Substitutions in a minibinder against the aphid protein ACYPI000676

An arginine stands out on the target's binding surface, among the helices and between two patches rich in phenylalanine. The starting binder lays three helices across this site. All structures and binding changes described here are computed by a model, and none is measured in the lab.

Target sequence: MKNWVDQIPFDQIIIKLDLPDTFNSWFIITELHLWMIFVRLMNEGTQGTMIRNFIMEALWNDVEFRSKKLATVSADVRHRQIKELSDQLRGALVGYDEGWLSNDMVLASMVWRRIFNKECNDPEKIELVVKYIRKQMSILQLQTFDSLFTKKDVKWIKFV

Starting binder: MSREGREEFERAFREAERDGFGDRARKILKRVRKKIKEEAPEVNLEAALNAVELALRLLSKLGARFAGEDEEEERR

A model of the two together, with the target as the first chain:
Amino acid sequence: MKNWVDQIPFDQIIIKLDLPDTFNSWFIITELHLWMIFVRLMNEGTQGTMIRNFIMEALWNDVEFRSKKLATVSADVRHRQIKELSDQLRGALVGYDEGWLSNDMVLASMVWRRIFNKECNDPEKIELVVKYIRKQMSILQLQTFDSLFTKKDVKWIKFV
Amino acid sequence: MSREGREEFERAFREAERDGFGDRARKILKRVRKKIKEEAPEVNLEAALNAVELALRLLSKLGARFAGEDEEEERR
Repeated sequence: MKNWVDQIPFDQIIIKLDLPDTFNSWFIITELHLWMIFVRLMNEGTQGTMIRNFIMEALWNDVEFRSKKLATVSADVRHRQIKELSDQLRGALVGYDEGWLSNDMVLASMVWRRIFNKECNDPEKIELVVKYIRKQMSILQLQTFDSLFTKKDVKWIKFV
Repeated sequence: MSREGREEFERAFREAERDGFGDRARKILKRVRKKIKEEAPEVNLEAALNAVELALRLLSKLGARFAGEDEEEERR
């Protein structure tokens, strides 16, 4: 059974981190998990880089399709919103990459900025996220490329 | 982004999800398949398309989470 995204612990993350149950919270959780897939793809050399580029292009095509369906949004507003979302995602990917390649303090700083919007005073919540990232990433790194992307067997852990 | 712009964009995400995942995904994947064959024939086509589908399913999960609010309201 292929369960690509159903195991991602959106509800657990929102509850444990006291995040509001809003579109923005779900987007930042989605963003985090997409980033972890991109890190895993870095192990695949040129092919991994190309796949990441195809993913990004496909994501913006999907966002564009979605925005065009809503007649109340002008082209200028739509393009500005898409650009802002793209800049936010690109900034998050860069920030997470910097933390991942540096140390847990840099990664915790990125988590504080992106997930908690610089408004968390509870270091235990930040530590929970950093530990989750490290554990999830170690599992992804142990899975083969074929298992992940040909057999569609991505193992998403629980947040607890 | 202004609050009004964000709210309109979020509504677009919810309403677009009513069209279902399959139609939108099929069109995008067909486009990606063509690009891989033309620009990156050395890439494992099946794996790349599956990876793109994974990302599209992530967006669909986000859209589906909030799509039910409009349907529940209309049915009442």

Substitutions and bare position numbers refer to the binder, and named residues are the target's unless marked otherwise. Each variant is built on the running best, initially the starting binder.

F13W/I36Y/L56G alters a contact on each helix: binder Phe13 rests on Phe23, Val63 and Arg66, binder Ile36 on Phe54, and binder Leu56 on Ala58 and Asp62. The variant is predicted to lose much affinity. The tryptophan misses Phe23, the tyrosine stays on Phe54, and the glycine hardly reaches the target. Glycine may also destabilize the third helix.

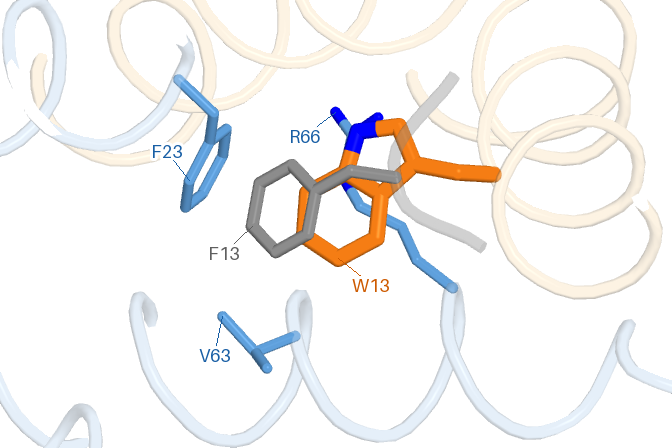
F13W beside target Phe23, Val63 and Arg66, with the old side chain gray, the new one orange and target residues blue. In every panel, a dashed line is a polar contact in that particular model; the discussion ignores those that don't recur across predictions.

I36T/V43P/L62I replaces binder Ile36 on Phe54, binder Val43 on Gln47, Met50 and Ile51, and binder Leu62 on Phe23, Trp26 and Phe27. The modelled bond is weaker than in the running best. Positions 36 and 62 keep their partners, but the proline makes no lasting contact, suggesting a loss of loop packing.

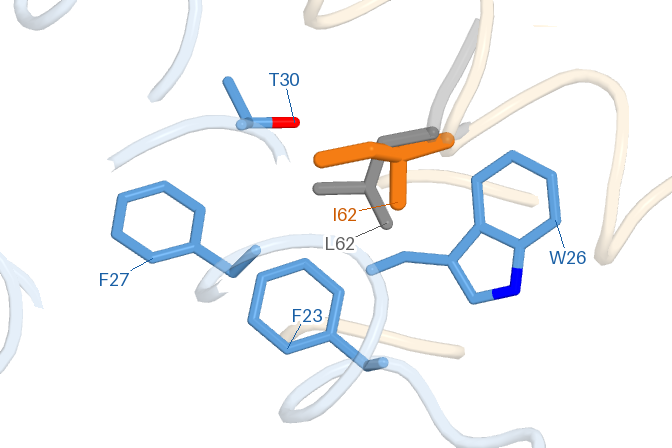
L62I with target Phe23, Trp26, Phe27 and Thr30.

K35R/I36W/E42L changes binder Lys35, which pairs with Glu57, binder Ile36 on Phe54, and binder Glu42 on Met50. The prediction is a large regression. The salt bridge survives and the tryptophan adds Met50 and Ile51, but the leucine disengages and binder Val43 loses Gln47 and Ile51. The large ring may displace the loop.

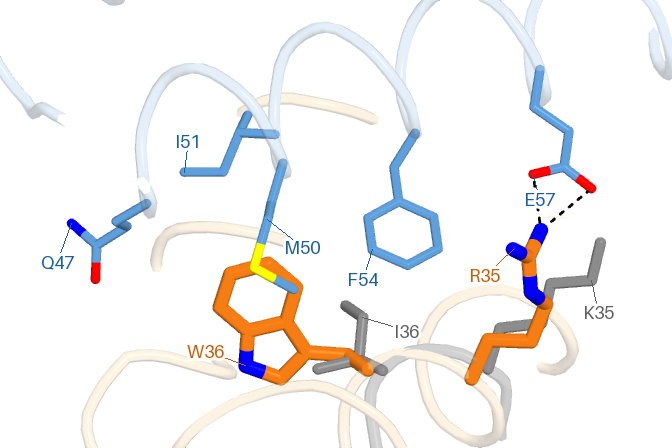
K35R/I36W with target Met50, Ile51, Phe54 and Glu57.

A12V/A55L/L59K replaces binder Ala12 on Leu70, binder Ala55 on Leu59, and binder Leu59, which meets its target namesake and Asp62. Affinity is expected to fall sharply. The valine leaves Leu70, the new leucine adds Ile55 and Ala58, and the lysine pairs with Asp62 but lies near Arg66. Crowding and charge repulsion are plausible costs.

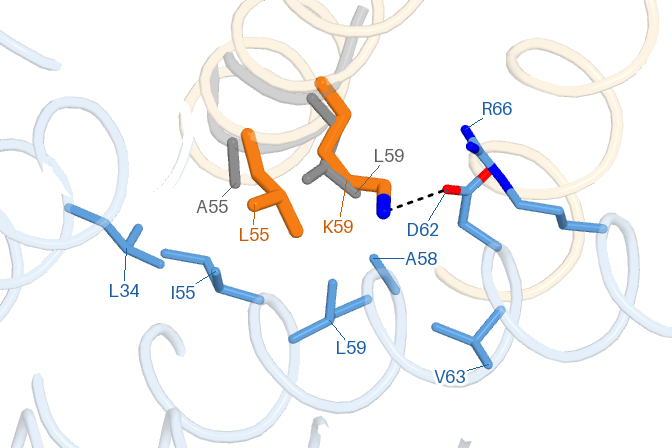
A55L/L59K with target Ile55, Ala58, Leu59, Asp62 and Arg66.

M1Q/E8D/L54D alters binder Met1 on Gln81 and Glu84, binder Glu8, which grazes Leu70 and Val73, and binder Leu54 on Trp4 and Ile37. The computed bond is about as strong as before, and the running best stays. The glutamine meets Glu84 and Gln88, position 8 hydrogen-bonds to Gln81, and position 54 trades Ile37 for a salt bridge with Lys152. Polar gains may offset lost packing.

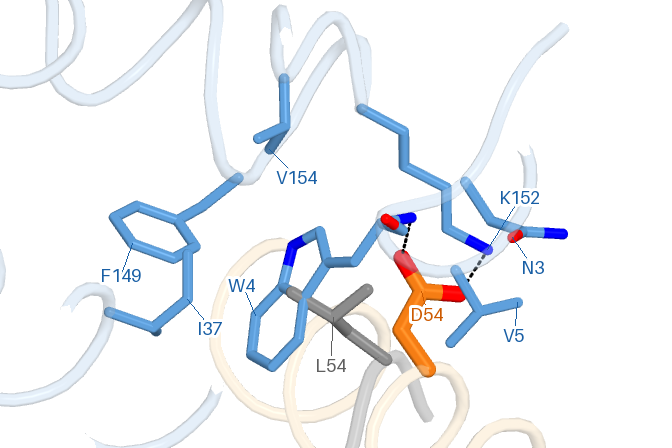
L54D with target Trp4, Ile37 and Lys152.

E17A/I28Y/K35R changes binder Glu17 and Lys35, paired with Arg66 and Glu57 respectively, and binder Ile28, which lies on Ala58, Asn61, Asp62 and Phe65. The model gives a regression from the running best. The Glu57 bridge persists, but the Arg66 bridge goes and the tyrosine loses Asp62 and Phe65. Either loss could be responsible.

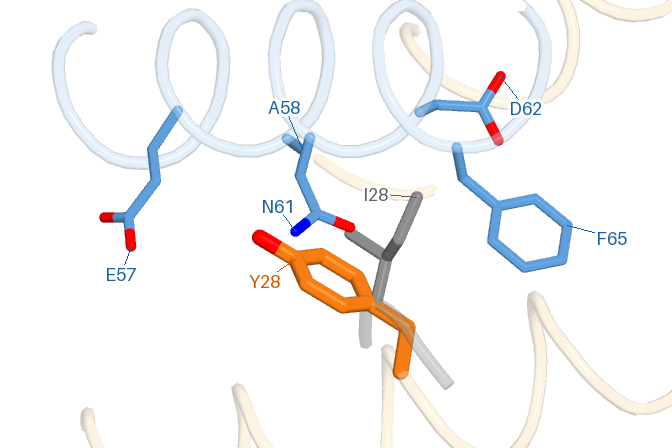
I28Y with target Ala58, Asn61, Asp62 and Phe65.

G5T/R24A/V32I replaces binder Gly5, which skims Gln81, binder Arg24, paired with Asp62 beside Phe65 and Arg66, and binder Val32 on Phe54. The variant is predicted to keep about the same affinity and is not adopted. The threonine hydrogen-bonds to Glu84, the isoleucine adds Glu57, and the alanine retains only Phe65. Relief of repulsion from Arg66 may compensate for the lost bridge.

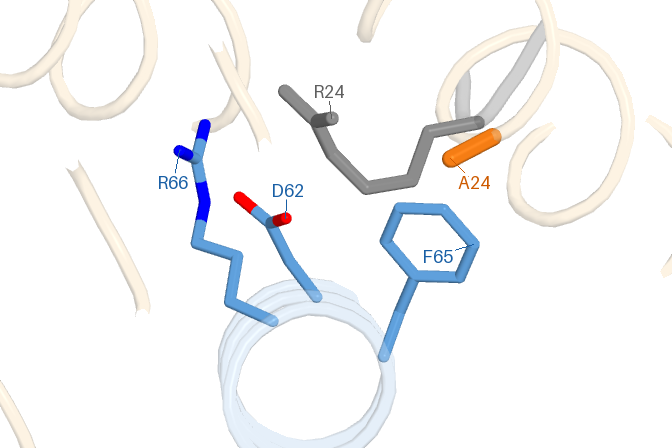
R24A with target Asp62, Phe65 and Arg66.

F9K/R31K/K61F alters binder Phe9 on Val63, Gln81 and Leu85, binder Arg31, loosely near Asn61 and Phe65, and binder Lys61, paired with Asp6 and lying on Phe10 and Trp26. The modelled bond is about as strong as in the running best, which remains. The lysine at 9 meets Phe23 and Leu85, while that at 31 is free. The phenylalanine covers Val5, Phe10 and Trp26, perhaps making up for the Asp6 bridge.

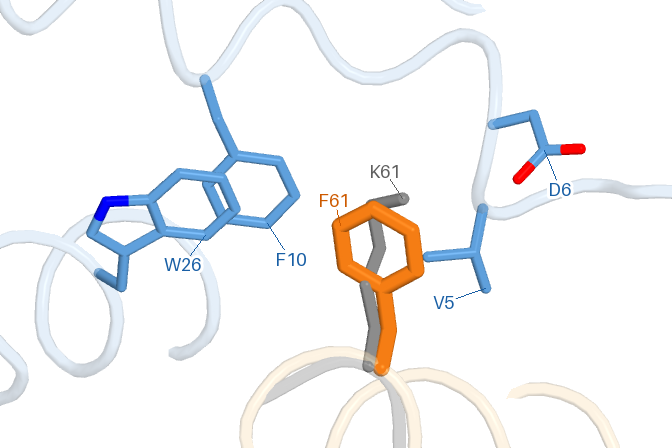
K61F with target Val5, Asp6, Phe10 and Trp26.

G5A/R57Q/L62I changes binder Gly5 near Gln81, binder Arg57 on Val5, and binder Leu62 on Phe23, Trp26 and Phe27. The prediction is an improvement, and all three substitutions are carried forward. The alanine meets Gln81 and may steady the first helix, while the glutamine hydrogen-bonds to the Trp4 backbone. The isoleucine keeps the same aromatic partners, and binder Ser2 gains a backbone hydrogen bond with Glu84.

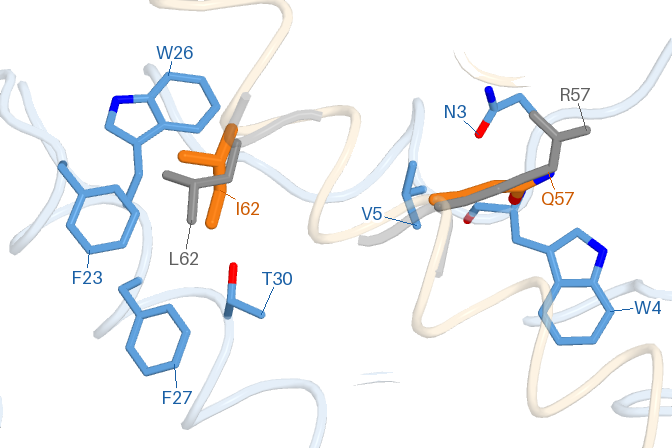
R57Q/L62I with target Trp4, Val5, Phe23, Trp26 and Phe27.

R6L/Q57R/I62L replaces binder Arg6 on Asn24 and reverts binder Gln57, on Trp4 and Val5, and binder Ile62, in the aromatic cluster. Affinity is expected to hold, so the running best stays. Position 6 still meets Asn24, the Trp4 hydrogen bond goes, and position 62 adds Phe10 and Thr30. This hints that G5A matters in the earlier gain, although R6L clouds the comparison.

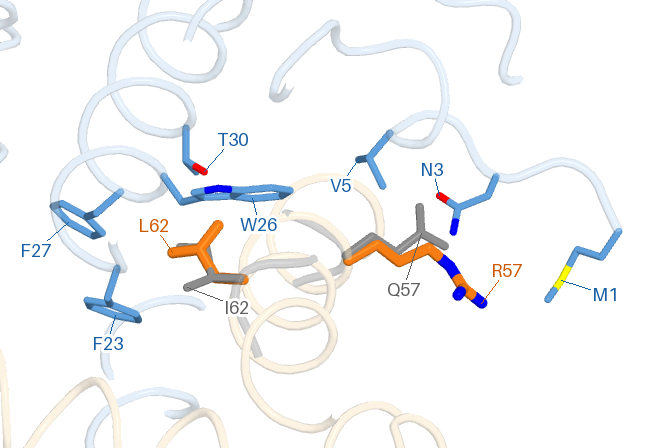
Q57R/I62L with target Val5, Phe23, Trp26, Phe27 and Thr30.

M1H/V43L/G63Y alters binder Met1, now on Phe23, Glu84, Leu85 and Gln88, binder Val43 on Gln47, Met50 and Ile51, and binder Gly63, just within reach of Arg66. The computed bond is weaker. The leucine adds Phe54 and the tyrosine hydrogen-bonds to Arg66, but the histidine detaches and binder Ser2 loses Glu84. A loosened N-terminus may outweigh the gains.

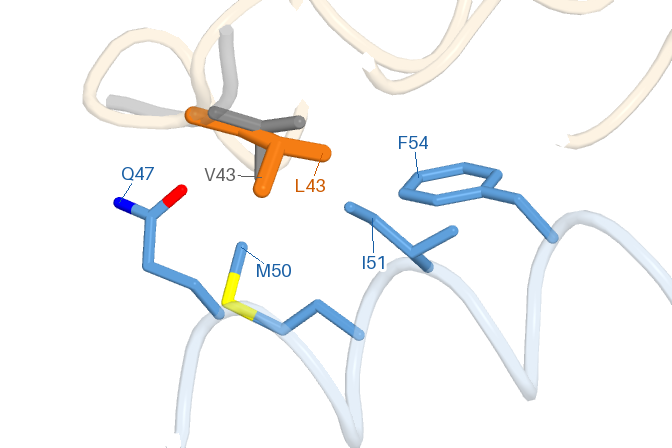
V43L with target Gln47, Met50, Ile51 and Phe54.

E53Y/L59H/I62W changes binder Glu53, paired with Lys152, binder Leu59 on target Leu59 and Asp62, and binder Ile62 on Phe23, Trp26 and Phe27. The model predicts a regression. The histidine hydrogen-bonds to Asp62 and the tryptophan reaches Leu85, but the Lys152 bridge and several N-terminal contacts disappear. Bulky rings in the center may shift the binder.

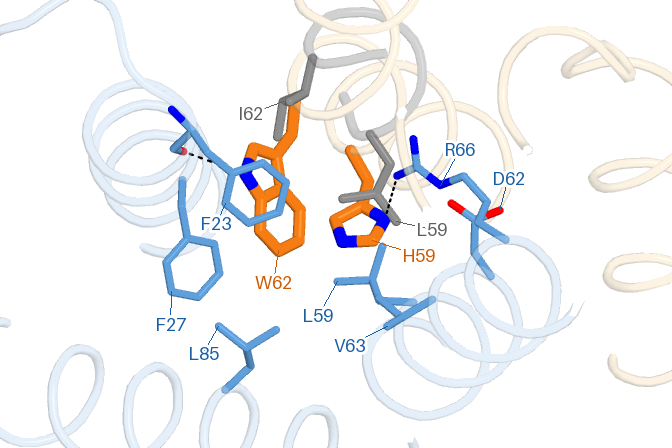
L59H/I62W with target Phe23, Phe27, Leu59, Asp62 and Leu85.

F13H/E17D/V32I replaces binder Phe13 on Phe23 and Arg66, binder Glu17, paired with Arg66, and binder Val32 on Phe54. The variant is predicted to lose affinity. The histidine adds hydrogen bonds to Arg66, the aspartate keeps the bridge, and the isoleucine adds Glu57 and Ala58. These contacts do not explain the decline, though the N-terminus again loses Glu84.

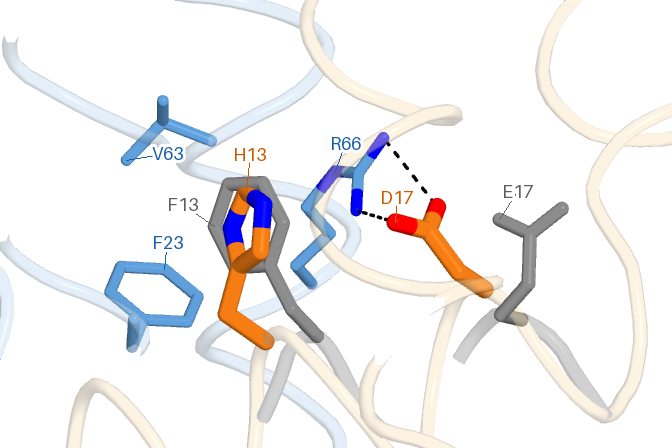
F13H/E17D with target Phe23, Val63 and Arg66.

M1N/F9L/V32R alters binder Met1 on Phe23, Glu84, Leu85 and Gln88, binder Phe9 on Phe23, Gln81, Ile82 and Leu85, and binder Val32 on Phe54. The modelled bond is weaker. The asparagine detaches, the leucine keeps only Phe23, and the arginine leaves Phe54 and pairs with Glu57. Lost packing is a likely cause, although lysine is tolerated at 9 in an earlier combination.

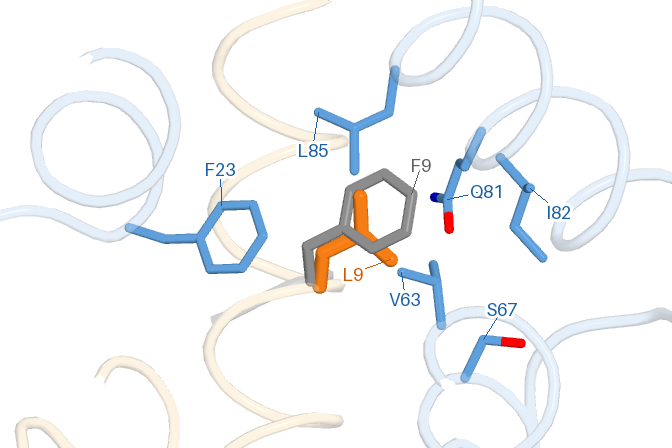
F9L with target Phe23, Gln81, Ile82 and Leu85.

S2R/L59Y/R65L changes binder Ser2, whose backbone bonds to Glu84, binder Leu59 on target Leu59 and Asp62, and binder Arg65, paired with Asp21 beside Trp26. The prediction is a regression. A bridge forms with Glu84 as the one with Asp21 disappears, and the tyrosine leaves Asp62 and reaches Phe27, Thr30 and Leu34. That ring may be too large for its central position.

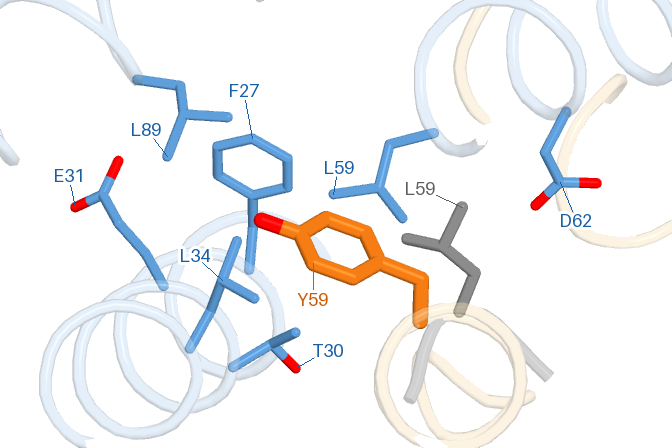
L59Y with target Phe27, Thr30, Leu34, Leu59 and Asp62.

E17A/A48M/K61R replaces binder Glu17, paired with Arg66, binder Ala48 on Ile51, and binder Lys61, paired with Asp6 and lying on Phe10 and Trp26. A large loss of affinity is expected. Both bridges vanish, and the arginine leaves Trp26 and bonds to the Val5 backbone. The methionine adds Met50 and Phe54, possibly crowding out binder Ala40, which loses Phe54.

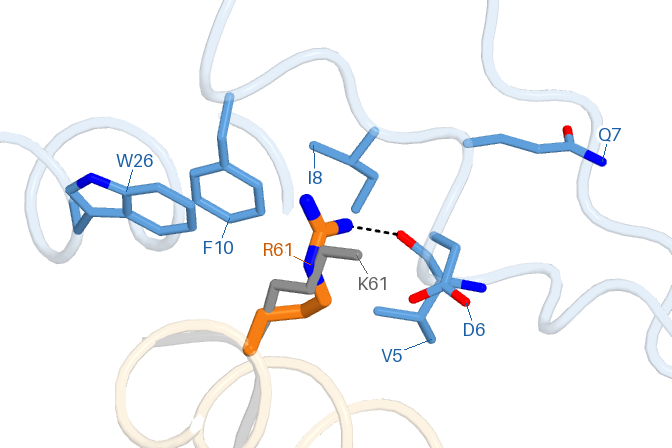
K61R with target Val5, Asp6, Phe10 and Trp26.

R24G/I28L/F66Y alters binder Arg24 on Asp62, Phe65 and Arg66, binder Ile28 on Ala58, Asn61, Asp62 and Phe65, and binder Phe66 on Asp21, Thr22, Phe23 and Trp26. The computed bond is weaker. The tyrosine gains backbone hydrogen bonds to Thr22 and Phe23 but loses Trp26, and Phe65 is largely uncovered. Since alanine is tolerated at 24, lost packing or glycine's flexibility seems a likelier cause than the missing Asp62 bridge.

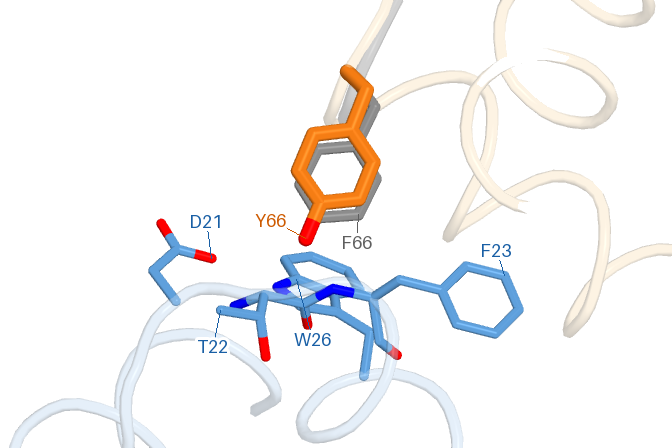
F66Y with target Asp21, Thr22, Phe23 and Trp26.

R6E/E8Y/I36V changes binder Arg6 on Asn24, binder Glu8, hydrogen-bonded to Gln81, and binder Ile36 on Phe54. The model predicts an improvement, and the variant becomes the running best. The glutamate hydrogen-bonds to Thr22 and the Asn24 backbone, the tyrosine covers Ser67, Leu70, Val73 and Gln81, and the valine keeps Phe54. The first helix probably benefits from anchoring on both sides, though no substitution is isolated.

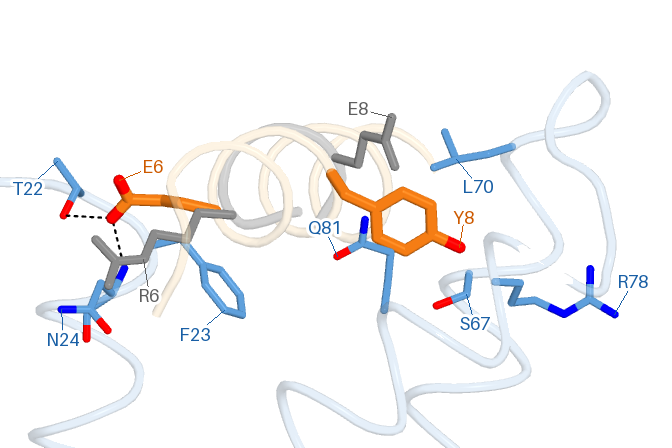
R6E/E8Y with target Thr22, Asn24, Ser67, Leu70 and Gln81.

The overall best design, G5A/R6E/E8Y/I36V/R57Q/L62I, has a confidently modelled interface and is predicted to bind far better than the starting binder.

Final binder: MSREAEEYFERAFREAERDGFGDRARKILKRVRKKVKEEAPEVNLEAALNAVELALQLLSKIGARFAGEDEEEERR

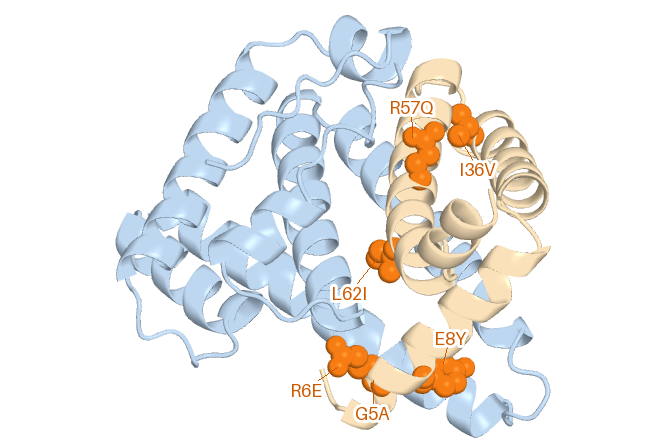
The final complex, with the target pale blue, the binder pale orange and the side chains that differ from the start as orange spheres.

Because substitutions come in groups, the preferences at single positions are inferences. The predictions favor a hydrophobic center: phenylalanines at 9, 13 and 66 and leucine or isoleucine at 62 around Phe23 and Trp26, with leucines at 56 and 59. They favor compact nonpolar side chains at 28 against Phe65 and at 36, 43 and 48 around Ile51 and Phe54. At the rim they favor glutamate at 17 for Arg66, and alanine at 5, glutamate at 6 and tyrosine at 8 to seat the first helix. Positions 24, 54 and 61 tolerate some change. The predictions disfavor large rings at 36, tryptophan at 62, lysine or rings at 59, new glycines in helices, and changes that detach the N-terminus or the loop at 43, even when contacts are gained elsewhere.